# Fitting a minibinder to a DUF2383 protein

The target is a DUF2383 domain-containing protein from *Loktanella*, and the binder is a three-helix miniprotein of 64 residues. Every structure here is computed, and every verdict on binding comes from a prediction about the interface rather than a measurement.

Target sequence: MPTDTRHVLHTIHTATNDILSGYDTMVERAEPEILPTVRDLQRMHREHAAAQANWLSRFAESGEDDESFQGSVNQAVVTIRDWITGLDENALSAVRDGEQKLLDVYDSTMTDWTVDGDADISDGLTRQFAEIEDKVAALPER

Starting design: EEERRRRLAELARRAEERAERLREENGVSASVVALYLFFFIYFLPLSDDPEAFFDEFLRRIENV

The two are predicted to dock like this:
């Protein structure tokens, strides 16, 4: 079997939680002119992560923890959060680039997915993808 | 597999070093550089082409 549903969800959910860690910091540091934009994105990703967690609960567990490269890198990233002291509209192109990378993760993971029997999850993830695309279209390039 | 992990760790280390140097320079937006590094580190293991992702990261932080 190619990629199964649990793997697809786990990969997308990991990426969603990672970007949410960024949004949690960004909401704390955003200047007023971009705060509404950053809060809206944070809210969207929180809703996406909750739906993903609910779908994942249908599968026997798991393992949740993949001890991964990511685990050791997370400590260095916590240190970097101390560098962020204020974010203005110049940060929005970085936000756009991060969202585009998340879309790439959805796209690449779902391309090899055999959706036999999980059409509701497939429809849900496709809707999440479209919502992210709409947000990216409203963010500045650069 | 072990080779891939080692290459990703090296790219992450290089990204951190470059970002730290830029953070210490006057006139650089350290907050935006840190945000790019943050996204780079989190998405690096998920990238289909990590070398290209690193090159784009460098290009972005040098034009902040």
């Amino acid at each position: 079997m190619p990629t199964d549903t649990r793997h697809v969800l786990h990969t997308i959910h990991t990426a969603t939680n990672d970007i949410l860690s960024g949004y949690d910091t960004m909401v704390e540091r955003a200047e007023p002119e971009i705060l509404p934009t950053v809060r809206d994105l944070q809210r969207m990703h929180r809703e996406h992560a909750a739906a993903q967690a609910n779908w994942l609960s249908r599968f026997a567990e798991s393992g949740e923890d993949d001890e991964s490269f990511q685990g050791s890198v997370n400590q260095a990233v916590v240190t970097i959060r101390d560098w962020i002291t204020g974010l203005d509209e110049n940060a929005l192109s970085a936000v756009r680039d991060g969202e585009q990378k998340l879309l790439d993760v959805y796209d690449s993971t779902m391309t090899d997915w055999t959706v036999d029997g999980d059409a509701d999850i497939s429809d849900g993830l496709t809707r999440q993808f479209a919502e992210i695309e709409d947000k990216v279209a409203a963010l500045p390039e650069r | 597999e072990e080779e891939r992990r080692r290459r990703l760790a090296e790219l992450a280390r290089r990204a951190e070093e470059r970002a730290e140097r830029l953070r210490e320079e006057n006139g650089v937006s350290a907050s935006v550089v840190a945000l790019y590094l943050f996204f780079f580190i989190y998405f690096l293991p998920l990238s289909d082409d990590p070398e290209a992702f690193f090159d784009e990261f460098l290009r972005r932080i040098e034009n902040v």

The binder rests mainly on its second helix. There, L35, F38, F39, Y42, F43 and L46 lie against a largely nonpolar, helical target surface that includes A15, I19, G22, M26, V77, G98 and V105. The first helix leans on target W83, while the third reaches target K101 and D97. Each step modifies the reference, meaning the best design so far.

## 1. L46Y/R60N

L46Y/R60N probably makes a better binder, and becomes the reference. Tyrosine keeps the leucine's packing on target A15 and V105, extends to T11 and hydrogen-bonds to the A15 backbone. N60 trades a salt bridge with target D97 for hydrogen bonds to R142, and binder E56 pairs with target K101. Tyrosine seems suited to a site offering both nonpolar surface and a polar partner, though either change could supply the gain.

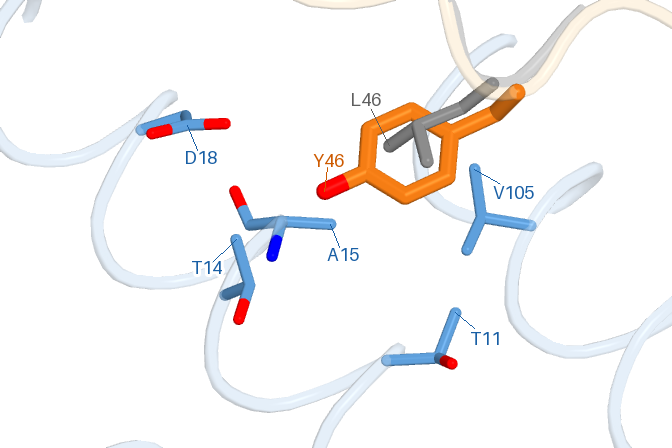
L46Y beside target T11, A15 and V105, with the old side chain gray, the new one orange and target residues blue. Throughout, dashed lines are the polar contacts of just the one model drawn; only those that persist from model to model count as bonds in the text.

## 2. A34G/F39M

The sequence containing A34G/F39M is predicted to bind more loosely. Without its methyl group, position 34 only grazes target I80, W83 and I84. Methionine at 39 keeps target G98 and adds D97, but lets go of I19, A94 and V95. Both changes reduce nonpolar packing, and glycine may also weaken the helix.

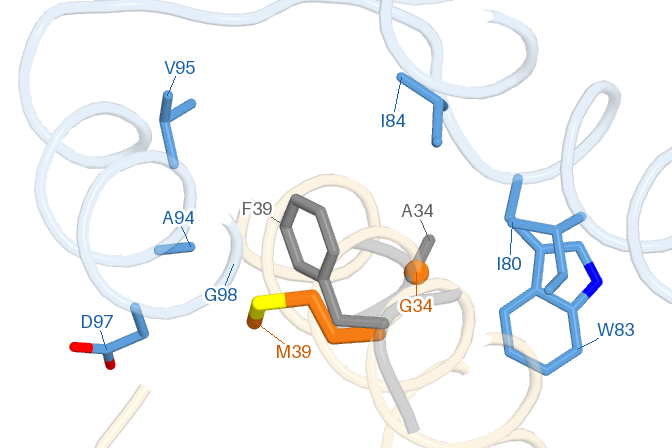
A34G and F39M with target I80, W83, I84, A94, V95 and G98.

## 3. A19S/F43W

The modelled A19S/F43W complex is less tight than the reference. S19 still meets target W83. W43 keeps the phenylalanine's partners, adding target A15 and a hydrogen bond to the G98 backbone, while binder Y46 loses target T11 and bonds to D18. The larger ring may crowd its neighbor, but the contacts offer no clear explanation.

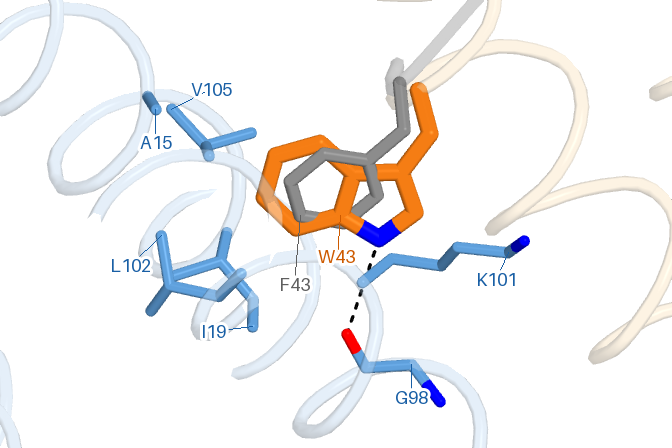
F43W among target A15, I19, G98, K101, L102 and V105.

## 4. F38M/Y42W

F38M/Y42W is probably neutral for binding, so the reference stays. M38 holds target I80 but gives up I19 and G22, which W42 picks up while losing V73. One side chain may be compensating for the other.

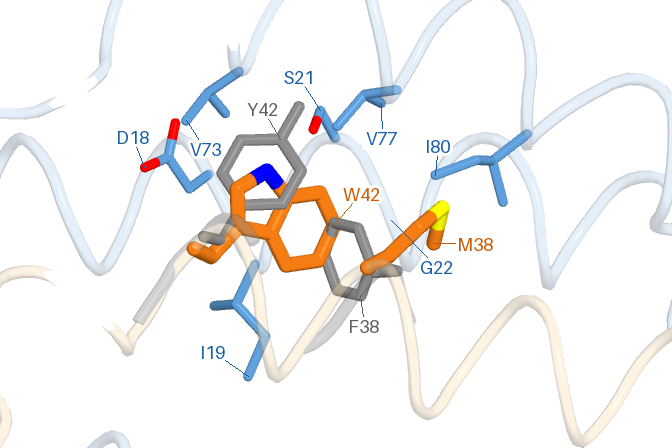
F38M and Y42W with target I19, G22, V73 and I80.

## 5. A34M

With A34M, the design is expected to bind more loosely. Methionine touches target W83 and I84 but loses I80. Binder A19 and L37 also leave target W83, and binder I41 leaves target A76. A long side chain here appears to wedge the surfaces apart.

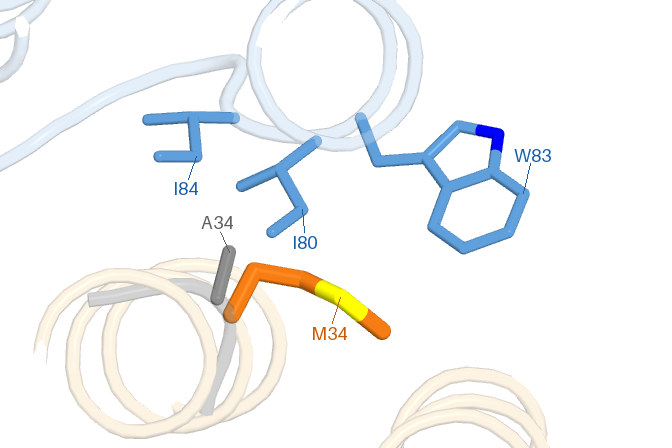
A34M beside target I80, W83 and I84.

## 6. S31I/N63W

Predicted binding for S31I/N63W is far weaker than for the reference. The variant cannot be placed reliably, so its contacts are unknown. S31, on helix 2, packs on target I84 and hydrogen-bonds to the T85 and G86 backbone, whereas N63, on helix 3, merely brushes target R142. Branched isoleucine may not fit against that loop, though the tryptophan could also be responsible.

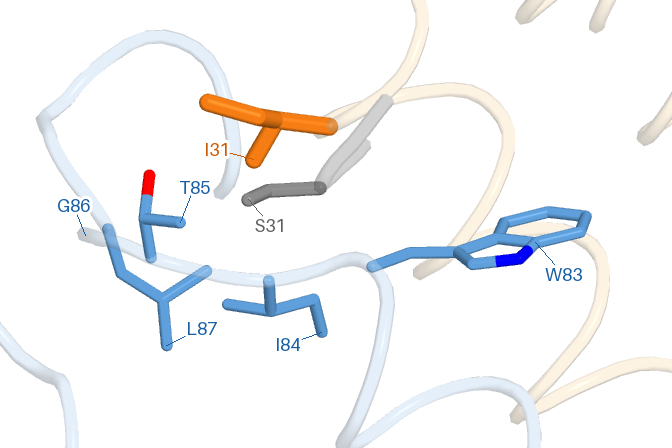
S31I at target I84, T85 and G86.

## 7. E16D/F38H

E16D/F38H probably gives a worse binder. Position 16, on helix 1, has little target contact either way. H38 keeps target G22 and I80 but loses I19, and binder I41 and Y42 lose target A76 and V73, respectively. A more polar ring plausibly suits this hydrophobic patch less well.

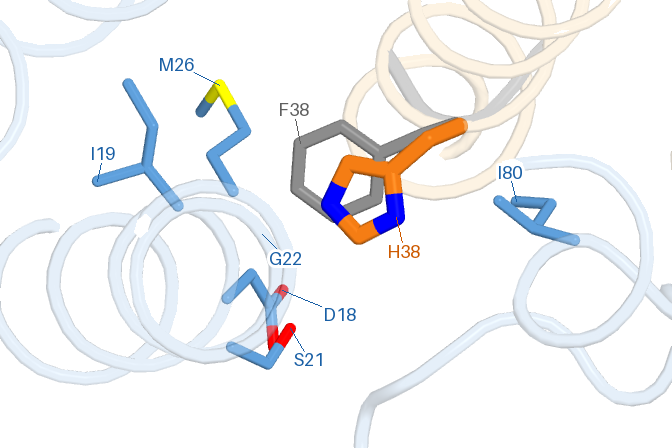
F38H with target I19, G22 and I80.

## 8. F38R

The sequence carrying F38R is also predicted to bind more loosely. Arginine retains target G22 and I80 and hydrogen-bonds to S21, but loses I19. The new bond apparently does not repay the cost of putting a charge among nonpolar groups.

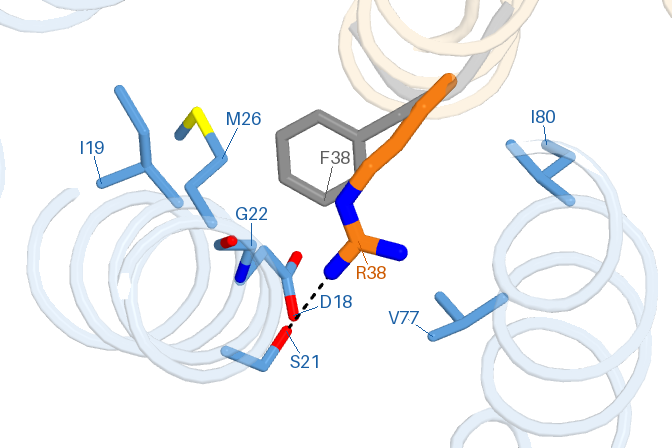
F38R with target I19, S21, G22 and I80.

## 9. R5K

The R5K complex is modelled as about as tight as the reference, which is kept. On helix 1, R5 only skims target D65, D66 and S68, and lysine finds no lasting partner. The swap preserves the charge at a position that seems to contribute little.

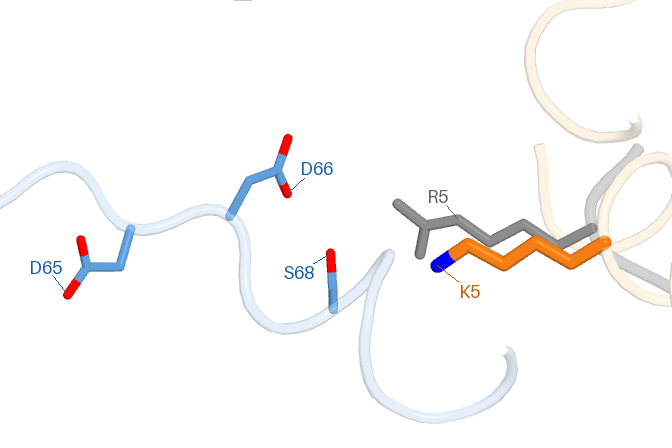
R5K near target D65, D66 and S68.

## 10. A30L/Y46W

A30L/Y46W probably makes a far worse binder. A30 only just reaches target W83, and leucine makes no stable contact. W46 keeps target T11 and V105 but loses both the packing and the hydrogen bond at A15. That loss is a plausible cause, although the leucine is not tested alone.

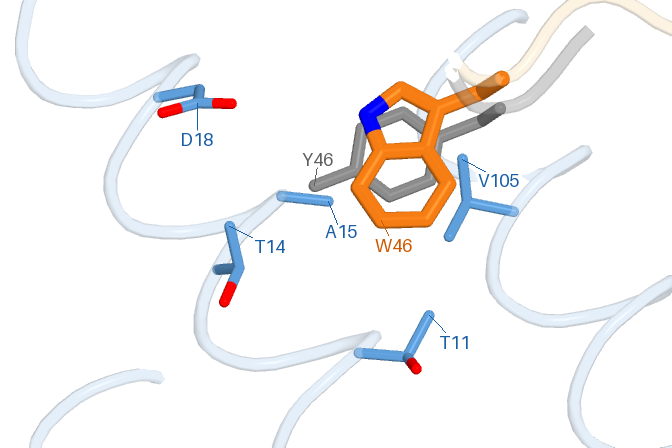
Y46W with target T11, A15 and V105.

## 11. E20R/V32E

The sequence containing E20R/V32E binds with roughly unchanged predicted tightness and is not carried forward. Position 20 packs on target W83 with either charge, presumably through its aliphatic stem. Position 32 shifts from target A91 to N90, and its new negative charge sits near target D88 with no evident net penalty.

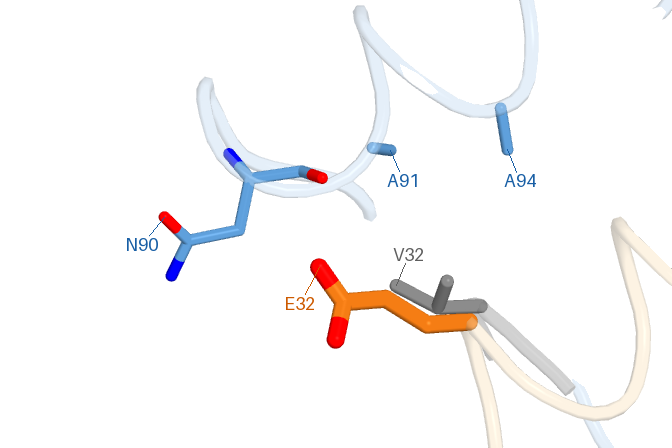
V32E beside target N90, A91 and A94.

## 12. L35Q/Y42G

The L35Q/Y42G complex is expected to be far less tight, and no dependable binding arrangement emerges. In the reference, L35 packs on target M26, A91 and A94, and Y42 on target D18, V73 and V77. Making one polar and stripping the other of its side chain likely removes too much nonpolar surface.

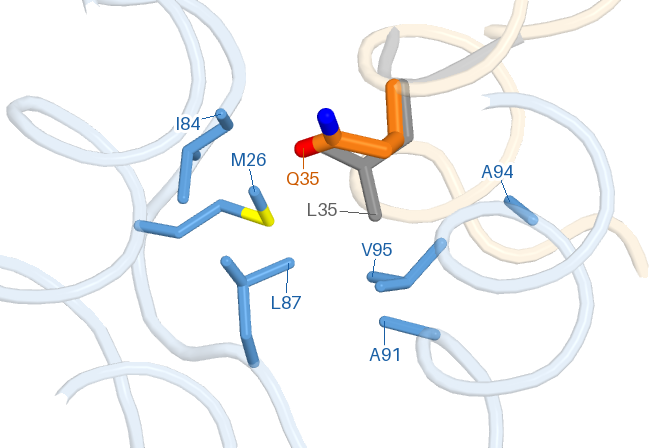
L35Q with target M26, A91 and A94.

## 13. L35E/F39I

L35E/F39I is probably a far worse binder too, again with an uncertain placement. Glutamate brings charge to the leucine's nonpolar site, while isoleucine replaces the ring lying on target I19, A94, V95 and G98. Both polar replacements at 35 accompany large predicted losses, though neither is isolated.

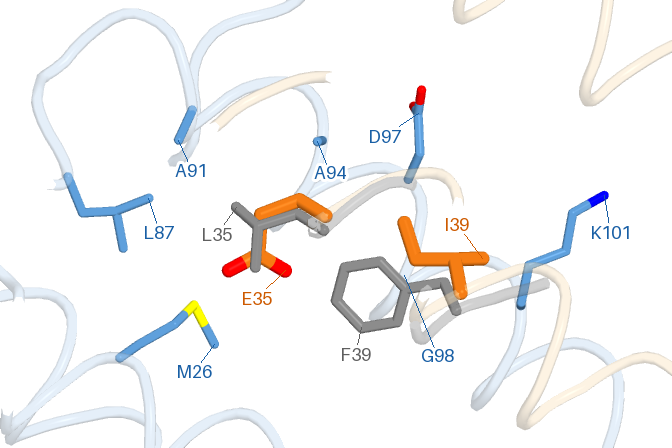
L35E and F39I with target M26, A91, A94 and G98.

## 14. S31A/Y36E

The sequence containing S31A/Y36E is predicted to bind more tightly and becomes the reference. A31 keeps target I84 but gives up the loop hydrogen bonds, and binder L35 now reaches I84 as well. E36 still packs on target A94 and D97, but loses hydrogen bonds to D97 and R142 and sits close to the like charge of D97. These contacts do not readily explain the gain, but they suggest the lost bonds are dispensable.

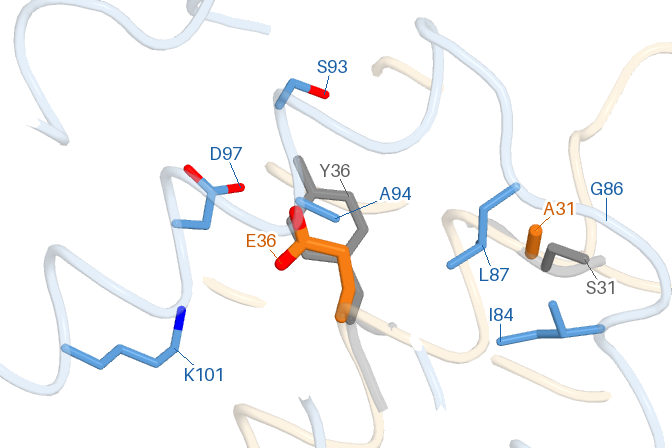
S31A and Y36E with target I84, G86, A94 and D97.

## 15. L8M/V32H

The modelled L8M/V32H complex is far less tight than the reference. M8, on helix 1, meets target F69 as leucine does. H32 leaves target N90 for A94 and hydrogen-bonds to S93. Since glutamate was tolerated at 32, polarity alone is an unlikely cause, and the size of the loss remains unexplained.

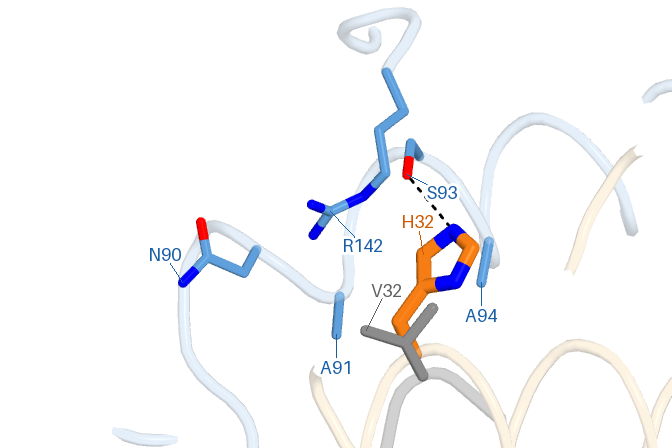
V32H with target N90, S93 and A94.

## 16. Y42V

Y42V probably makes a better binder, and is kept. Valine retains target D18 but gives up V73, V77 and a hydrogen bond to S21. Binder F38, one helical turn away, gains target I19, A76 and V77. The smaller residue seems to let that ring settle in. The neutral result with W42 came with methionine at 38, so the benefit may depend on this pairing.

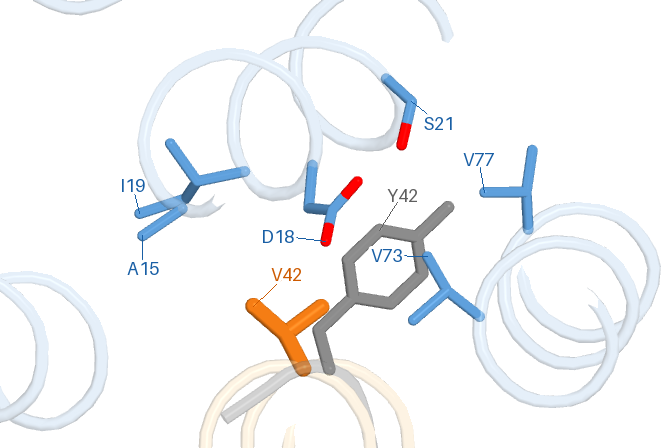
Y42V with target D18, S21, V73 and V77.

## The resulting design

The best design carries S31A/Y36E/Y42V/L46Y/R60N. It is predicted to bind far better than the start, through a confidently modelled interface in which binder E36 forms a salt bridge with target R142.

Final sequence: EEERRRRLAELARRAEERAERLREENGVSAAVVALELFFFIVFLPYSDDPEAFFDEFLRNIENV

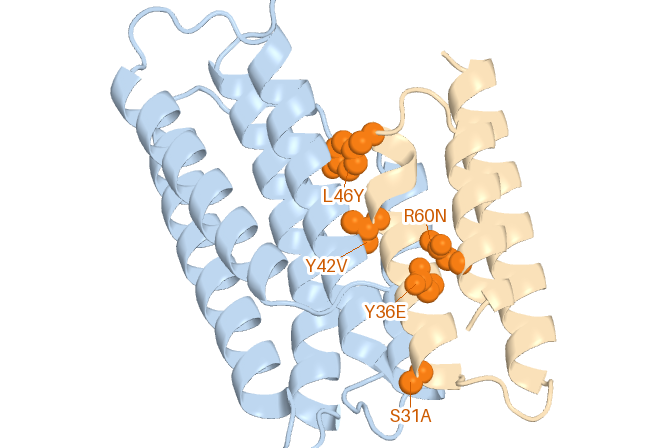
The final complex, with the target pale blue, the binder pale orange and side chains that differ from the start shown as orange spheres.

## What this target wants

The predictions favor a mostly hydrophobic face on helix 2. They favor leucine at 35 against target M26 and A94, and phenylalanines at 38, 39 and 43 around target I19. Tyrosine suits position 46, spanning target T11, A15 and V105. Alanines fit at 31 and 34 near target I84, and valine at 42 appears to leave room for F38. Binder positions 5 and 20 look more forgiving.

The models disfavor polar or charged side chains at 35 and 38, methionine at 34 and, less certainly, glycine at 34 or 42, isoleucine at 31, histidine at 32 and tryptophan at 43 or 46. Much of this evidence comes from paired changes, but overall a close nonpolar fit appears to matter more than extra bulk or added hydrogen bonds.